Biochemist: The target is a cupin domain from Micrococcales.

Its sequence is: MLEKKNEHAFDLSLHGGLGRMTIDHHFAGITRLPVAVQTWVLEPGATEGMHTHDEPELEELYIVVSGTAEINQEGEKYQLQKGDSFLSPVGAEHDLVNPSSEEPLVVVIVWGPPGEFDFTRFESYQKAMATRGETVSS

The starting minibinder is: SAEEDLTEEERRENEAFVEEAAREHGLSPEAREMLRMQLRLMRRDIREGLLRDDLYSEEELKERALRYAIARDSQ

A model of the two together, with the target as the first chain:
Amino acid sequence: MLEKKNEHAFDLSLHGGLGRMTIDHHFAGITRLPVAVQTWVLEPGATEGMHTHDEPELEELYIVVSGTAEINQEGEKYQLQKGDSFLSPVGAEHDLVNPSSEEPLVVVIVWGPPGEFDFTRFESYQKAMATRGETVSS
Amino acid sequence: SAEEDLTEEERRENEAFVEEAAREHGLSPEAREMLRMQLRLMRRDIREGLLRDDLYSEEELKERALRYAIARDSQ
């Protein structure tokens, strides 16, 4: 099953953010994965406003596809380059900013409630844990 | 070209806010420019109906933009 880039994209301001944010919610209403997977395009200077996800509880994973991003989380400032990822845990107050005056920011966002799935049987996950210096044990 | 989207009154008000904020908080040139850019976006968004003005007042949006500019200069 294929969706074309931006086939169902829409503009939406989130949490009092400024500037245009275009959202593509991948396979909305089709996938049964327990998370949302979206691609966001933020124009230069645009923002997702400062907020928290504690009701309902949501965790968010950001992956920079193109451009640069700044995230302020719990009073700490983070700068992200293309290919970087950032985890916003449940209850963390955070924003998202495109600090560029010229280039759009493209991010993939995966968000949802913390859930359970046993990844330990998969070799790629086992190797991922090993690179973090952790042993997968039962 | 973003300046062309502002009325003369809006431009004057934005600059007055940026100058006062820069004086009060010692904003770097980079933080001043970011604040200026975000105020231009705010004015356009309000004019074009892109923001729910019943959820976020202009004053609240300016305060949020200012907090970001201050944070940009700090650790």

Structural biologist: All structures and effects on binding here are a prediction model's estimates, not measurements.

Biochemist: The first variant has M to R at position 37, Q to S at 38, L to E at 55 and Y to H at 68. Is it a poorer binder than the starting design?

Structural biologist: No, it is predicted to be far better, and becomes the reference on which we build. In helix 3, the binder's Y68 hydrogen-bonds to target E70 and touches V97; the smaller histidine instead rests against T47 and hydrogen-bonds to D95. In helix 2, position 37 keeps target G45 but loses S101, and 38 only grazes the surface. Loop position 55 makes no lasting contact, though nearby binder L51 gains a backbone hydrogen bond with target S13. No single replacement can take the credit.

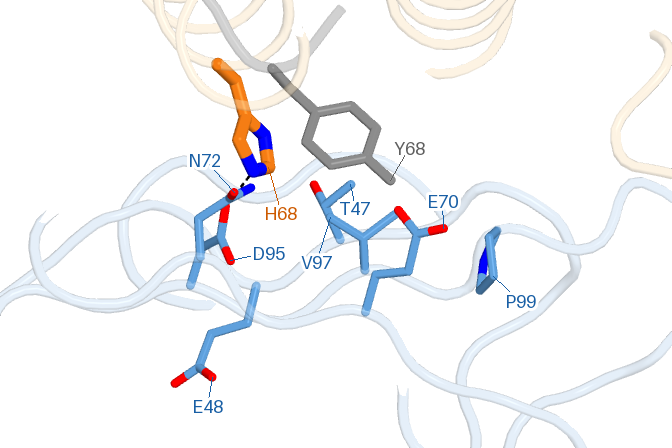
Y to H at position 68, with the old side chain gray, the new one orange, and target residues including T47, E70 and D95 blue. Dashes in these pictures mark polar contacts in a single prediction; the text counts only contacts that most of the models share.

Biochemist: With R to Q at position 44, D to A at 45 and L to Y at 50, would the binder lose grip?

Structural biologist: Yes, its predicted grip loosens greatly, and it has no reliable placement. In the reference, binder R44 forms a salt bridge with target E43, D45 hydrogen-bonds to the target's G19 backbone, and L50 leans on target R20. Removing those charged side chains plausibly unfastens helix 2.

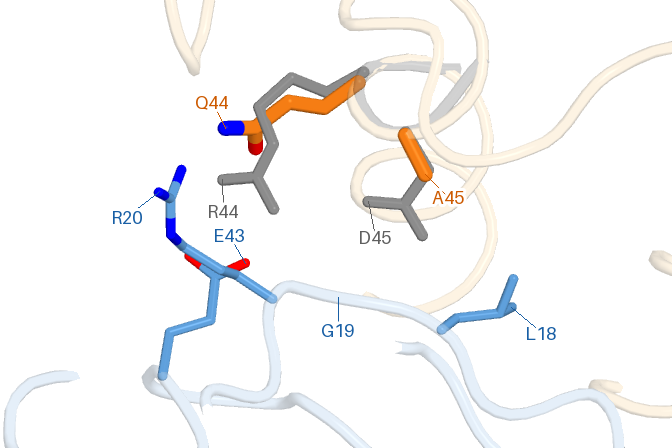
D to A at position 45 and R to Q at 44, overlaid on the reference pose near target G19, R20 and E43.

Biochemist: Are R to N at position 52, D to H at 53 and H to Y at 68 likely to strengthen binding?

Structural biologist: No, they are expected to weaken it sharply. The reference's R52 and D53 hold its loop along target residues S13 to G17, while its H68 bonds to target D95. Both patches change together, and the new pose is too uncertain to apportion blame.

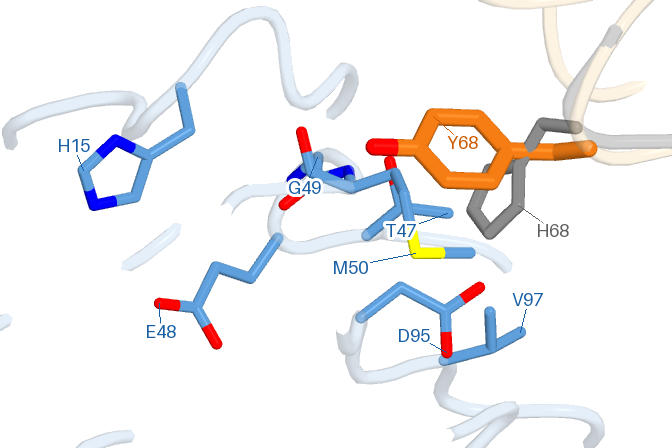
H to Y at position 68, overlaid on the reference pose near target T47, D95 and V97.

Biochemist: Characterise the outcome of R to L at position 52, D to N at 53 and Q to E at 75.

Structural biologist: Severely impaired binding is predicted, with no dependable pose. Leucine has none of arginine's polar groups, which may cost the hydrogen bond to the target's G17 backbone. Asparagine removes the charge beside target H15, while the binder's Q75 has little contact to lose.

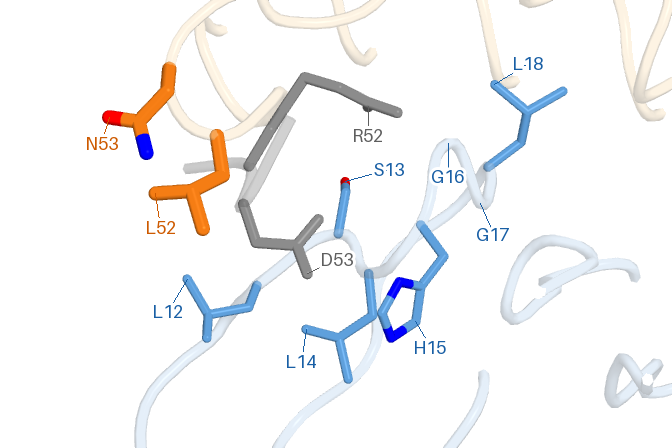
R to L at position 52 and D to N at 53, beside target S13, H15 and G17.

Biochemist: Do M to R at position 34, R to Q at 72 and Q to S at 75 make a poorer binder?

Structural biologist: No, a roughly equivalent one in the model, so the reference stays. Binder position 72 loses its salt bridge to target E70 but keeps its backbone bond to K77. Position 34, previously against target V97, now pairs with E70, which may compensate. The serine makes no stable contact.

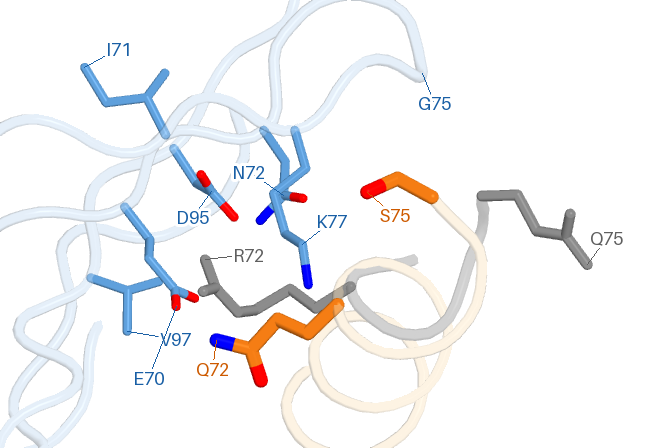
R to Q at position 72 and Q to S at 75, near target E70, G75 and K77.

Biochemist: Would R to E at position 52 loosen the grip?

Structural biologist: Yes, the computed grip is far looser. Arginine lies against target S13 and bonds to the G17 backbone, whereas glutamate holds on to nothing. Backbone oxygens need hydrogen-bond donors, so glutamate probably offers the wrong chemistry here.

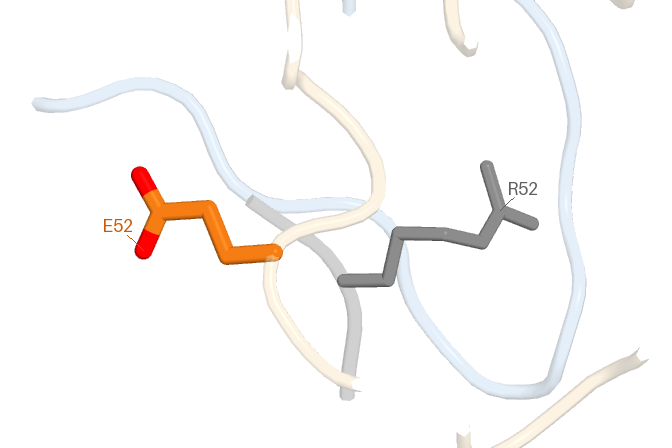
R to E at position 52, with the old binder overlaid on the new pose and no target residue near enough to draw.

Biochemist: Are S to L at position 1, D to Q at 45 and E to F at 48 likely to strengthen binding?

Structural biologist: No, much weaker binding is predicted, without a clear pose. Binder position 1 has no lasting contact and E48 only brushes target R20, so I suspect the change beside target G19 at position 45, though it isn't isolated.

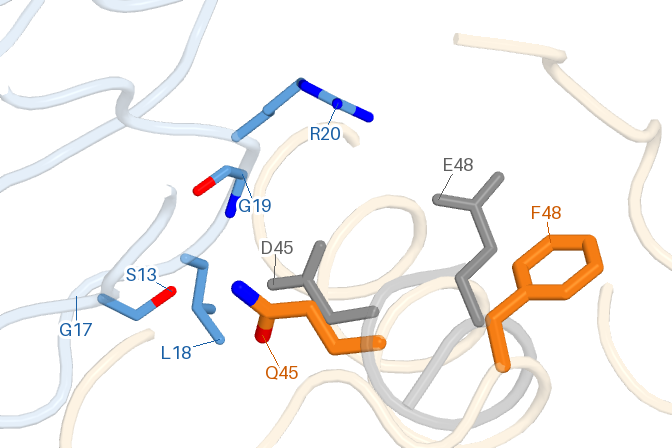
D to Q at position 45 and E to F at 48, overlaid on the reference pose near target G19 and R20.

Biochemist: What is the outcome of R to S at position 52, D to G at 53, E to I at 60 and L to Y at 61?

Structural biologist: Modelled binding is heavily impaired, and the placement is unresolved. Serine and glycine may leave the binder's loop too flexible, and tyrosine may crowd the spot where its L61 nestles against target G16 and L18. Position 60 has no steady partner in the reference.

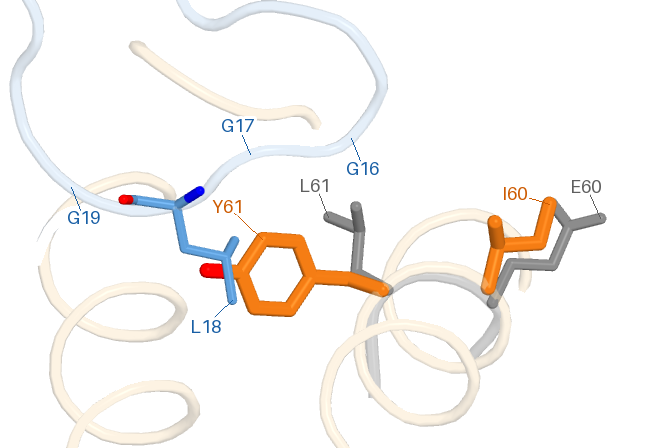
L to Y at position 61 and E to I at 60, overlaid on the reference pose near target G16 and L18.

Biochemist: Does R to A at position 52 give a poorer binder?

Structural biologist: Yes, a far poorer one by prediction, with no trustworthy pose. Alanine trims the side chain without adding negative charge, suggesting that arginine's own contacts with target S13 and G17 matter.

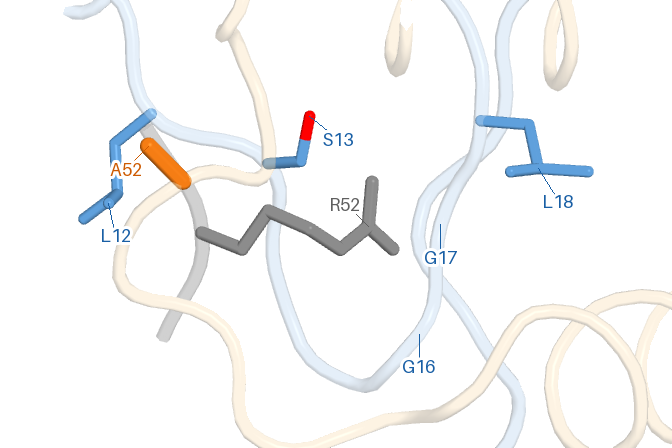
R to A at position 52, overlaid on the reference pose near target S13 and G17.

Biochemist: Would the binder lose grip with L to N at position 50, L to Q at 61, R to K at 72 and Q to E at 75?

Structural biologist: Yes, its expected grip slackens drastically, and no pose is convincing. Polar amides replace the leucines that cover target R20, G16 and L18, probably weakening the packing. Lysine keeps the charge but may not meet target E70 as arginine does.

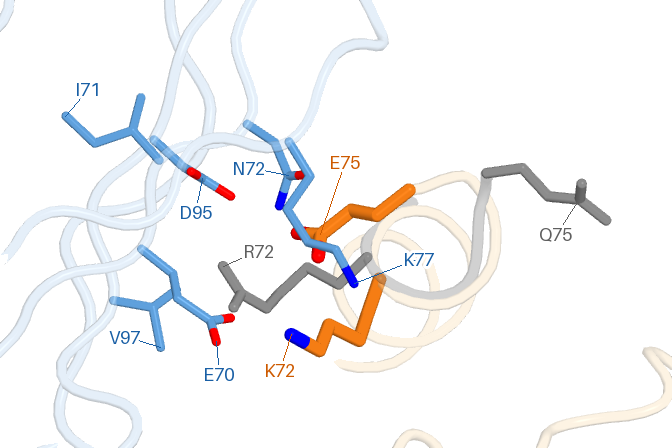
R to K at position 72 and Q to E at 75, overlaid on the reference pose near target E70 and K77.

Biochemist: Is D to E at position 45 likely to strengthen binding?

Structural biologist: No, it is predicted to weaken it. The longer acid keeps the bond to the target's G19 backbone, adds one to S13 and touches L18. These contacts don't explain the decline.

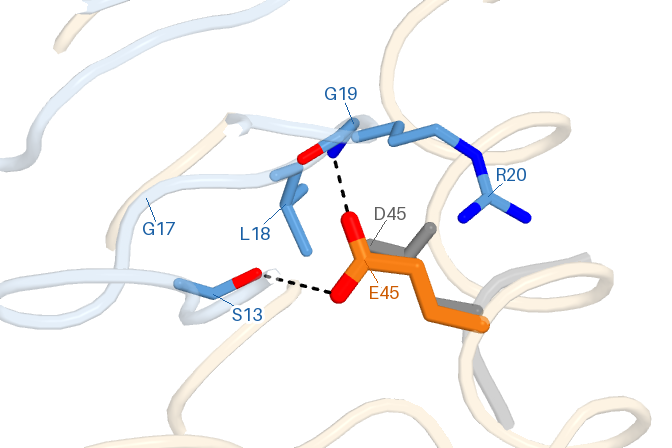
D to E at position 45, beside target S13, L18 and G19.

Biochemist: Characterise A to L at position 2, L to I at 41, R to E at 44 and L to K at 61.

Structural biologist: Computed binding is greatly impaired, with the pose left uncertain. Glutamate could repel target E43, the arginine's former partner, and lysine brings charge toward the target's hydrophobic L18. Isoleucine may also fit differently against target L18, G19 and G45. Binder position 2 lies outside the reference's interface.

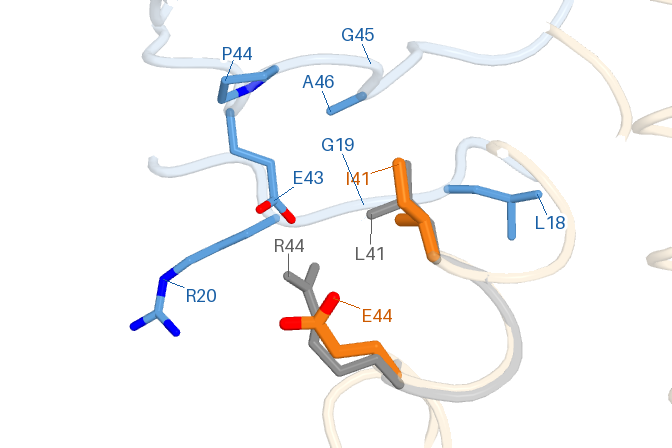
L to I at position 41 and R to E at 44, overlaid on the reference pose near target L18, E43 and G45.

Biochemist: Is the variant with Q to R at position 75 a poorer binder?

Structural biologist: No, it is modelled as about equivalent, and isn't kept. Glutamine skims the target's G75; arginine bonds to that backbone, forms a salt bridge with target E76 and touches K77. Perhaps contacts from a mobile chain end count for little.

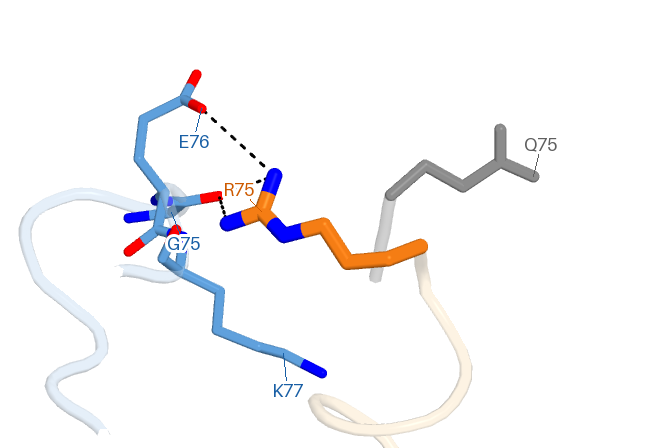
Q to R at position 75, beside target G75, E76 and K77.

Biochemist: Would R to L at position 72 loosen the grip?

Structural biologist: Yes, severely in the prediction, which settles on no clear pose. Leucine cannot form the salt bridge to target E70. Glutamine is tolerated here when binder R34 supplies that bridge, so E70 seems to need a positive partner.

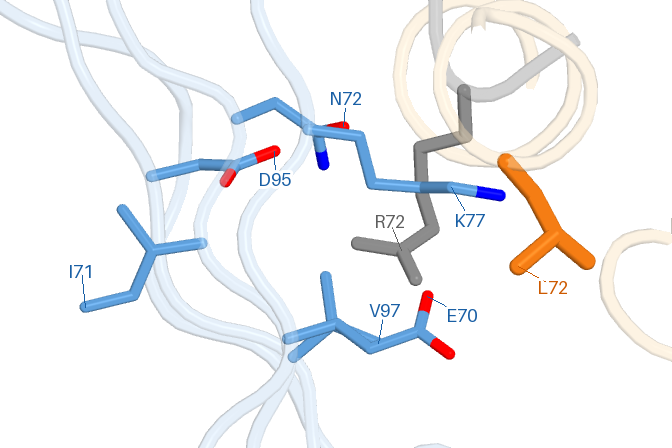
R to L at position 72, overlaid on the reference pose near target E70 and K77.

Biochemist: Are L to Y at position 41, L to I at 50 and A to R at 71 likely to strengthen binding?

Structural biologist: Yes, stronger binding is predicted, and this becomes the reference. Tyrosine keeps target L18 and G19, trades G45 for E43, and hydrogen-bonds to the P44 backbone. Where alanine hardly reaches target N72, arginine lies against M50 and N72 and forms a salt bridge with D95, while its backbone bonds to K77. Isoleucine draws back from target R20. Either the tyrosine or the arginine could explain the gain.

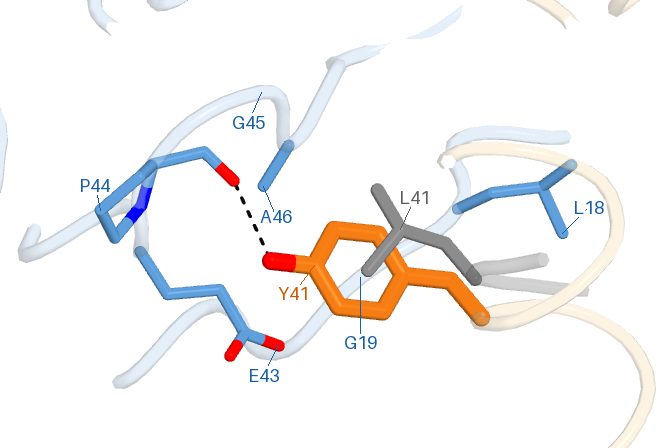
L to Y at position 41, beside target L18, G19, E43 and P44.

Biochemist: How would you characterise S to N at position 38, M to F at 42, D to E at 45 and I to L at 50?

Structural biologist: As badly impaired binding in the model, without a reliable pose. Glutamate at 45 is already unfavorable alone in the previous reference, and a rigid ring may fit target L18 less well than flexible methionine. Binder positions 38 and 50 make only glancing contact beforehand.

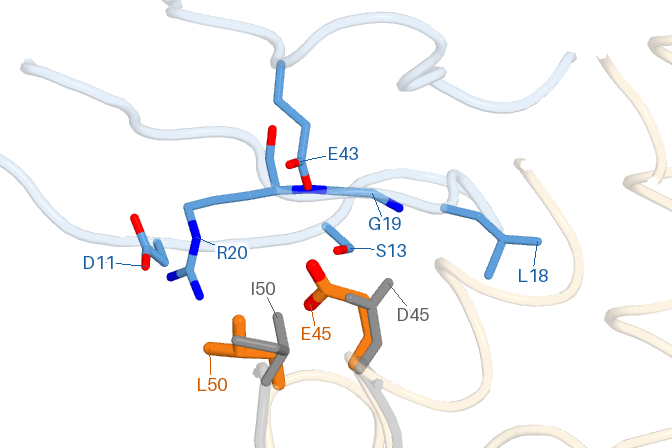
I to L at position 50 and D to E at 45, overlaid on the reference pose near target S13, G19 and R20.

Biochemist: Does M to F at position 34 give a poorer binder?

Structural biologist: No, it is predicted to be better, and becomes the reference. Methionine touches target V97, while phenylalanine spans G45, T47 and V97, so the broad ring probably covers this patch more fully. Binder R72 also gains contact with target P99.

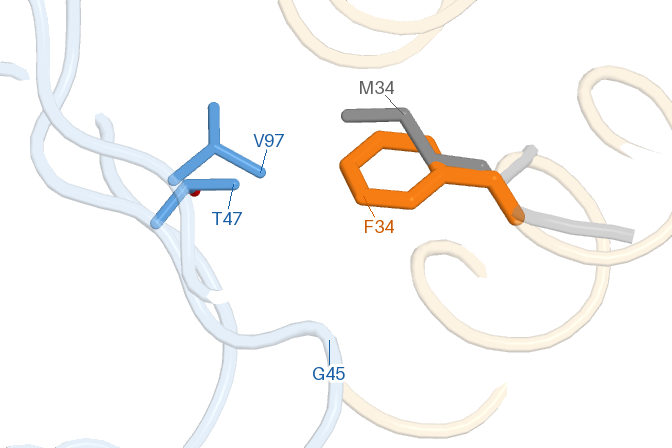
M to F at position 34, beside target G45, T47 and V97.

Biochemist: Which design is best overall?

Structural biologist: That one, predicted to bind far better than the start. It carries forward F34, R37, S38, Y41, I50, E55, H68 and R71.

Its sequence is: SAEEDLTEEERRENEAFVEEAAREHGLSPEAREFLRRSLRYMRRDIREGILRDDEYSEEELKERALRHAIRRDSQ

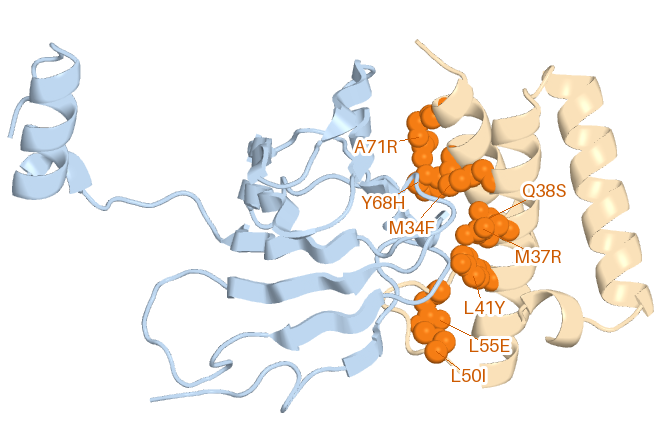
The final complex, with the target pale blue, the binder pale orange, and side chains that differ from the start as orange spheres.

Biochemist: What does this target want from a binder?

Structural biologist: The predictions favor hydrogen bonds to the backbone of the target's S13 to G19 loop, supplied by binder D45, R52 and D53, with hydrophobic M42 and L61 against target L18. They favor arginines facing the target's acids: binder 44 with E43, 71 with D95 and 72 with E70. Rings suit binder position 34 and apparently 41 and 68. The evidence is most direct for F34, D45, R52 and R72, each changed alone; the rest is inferred from combined replacements.

They argue against shortening R52 or reversing its charge, lengthening D45, leaving target E70 without a positive partner, and probably putting polar residues at binder position 61. Extra contacts alone, as at the binder's tail, need not improve predicted binding.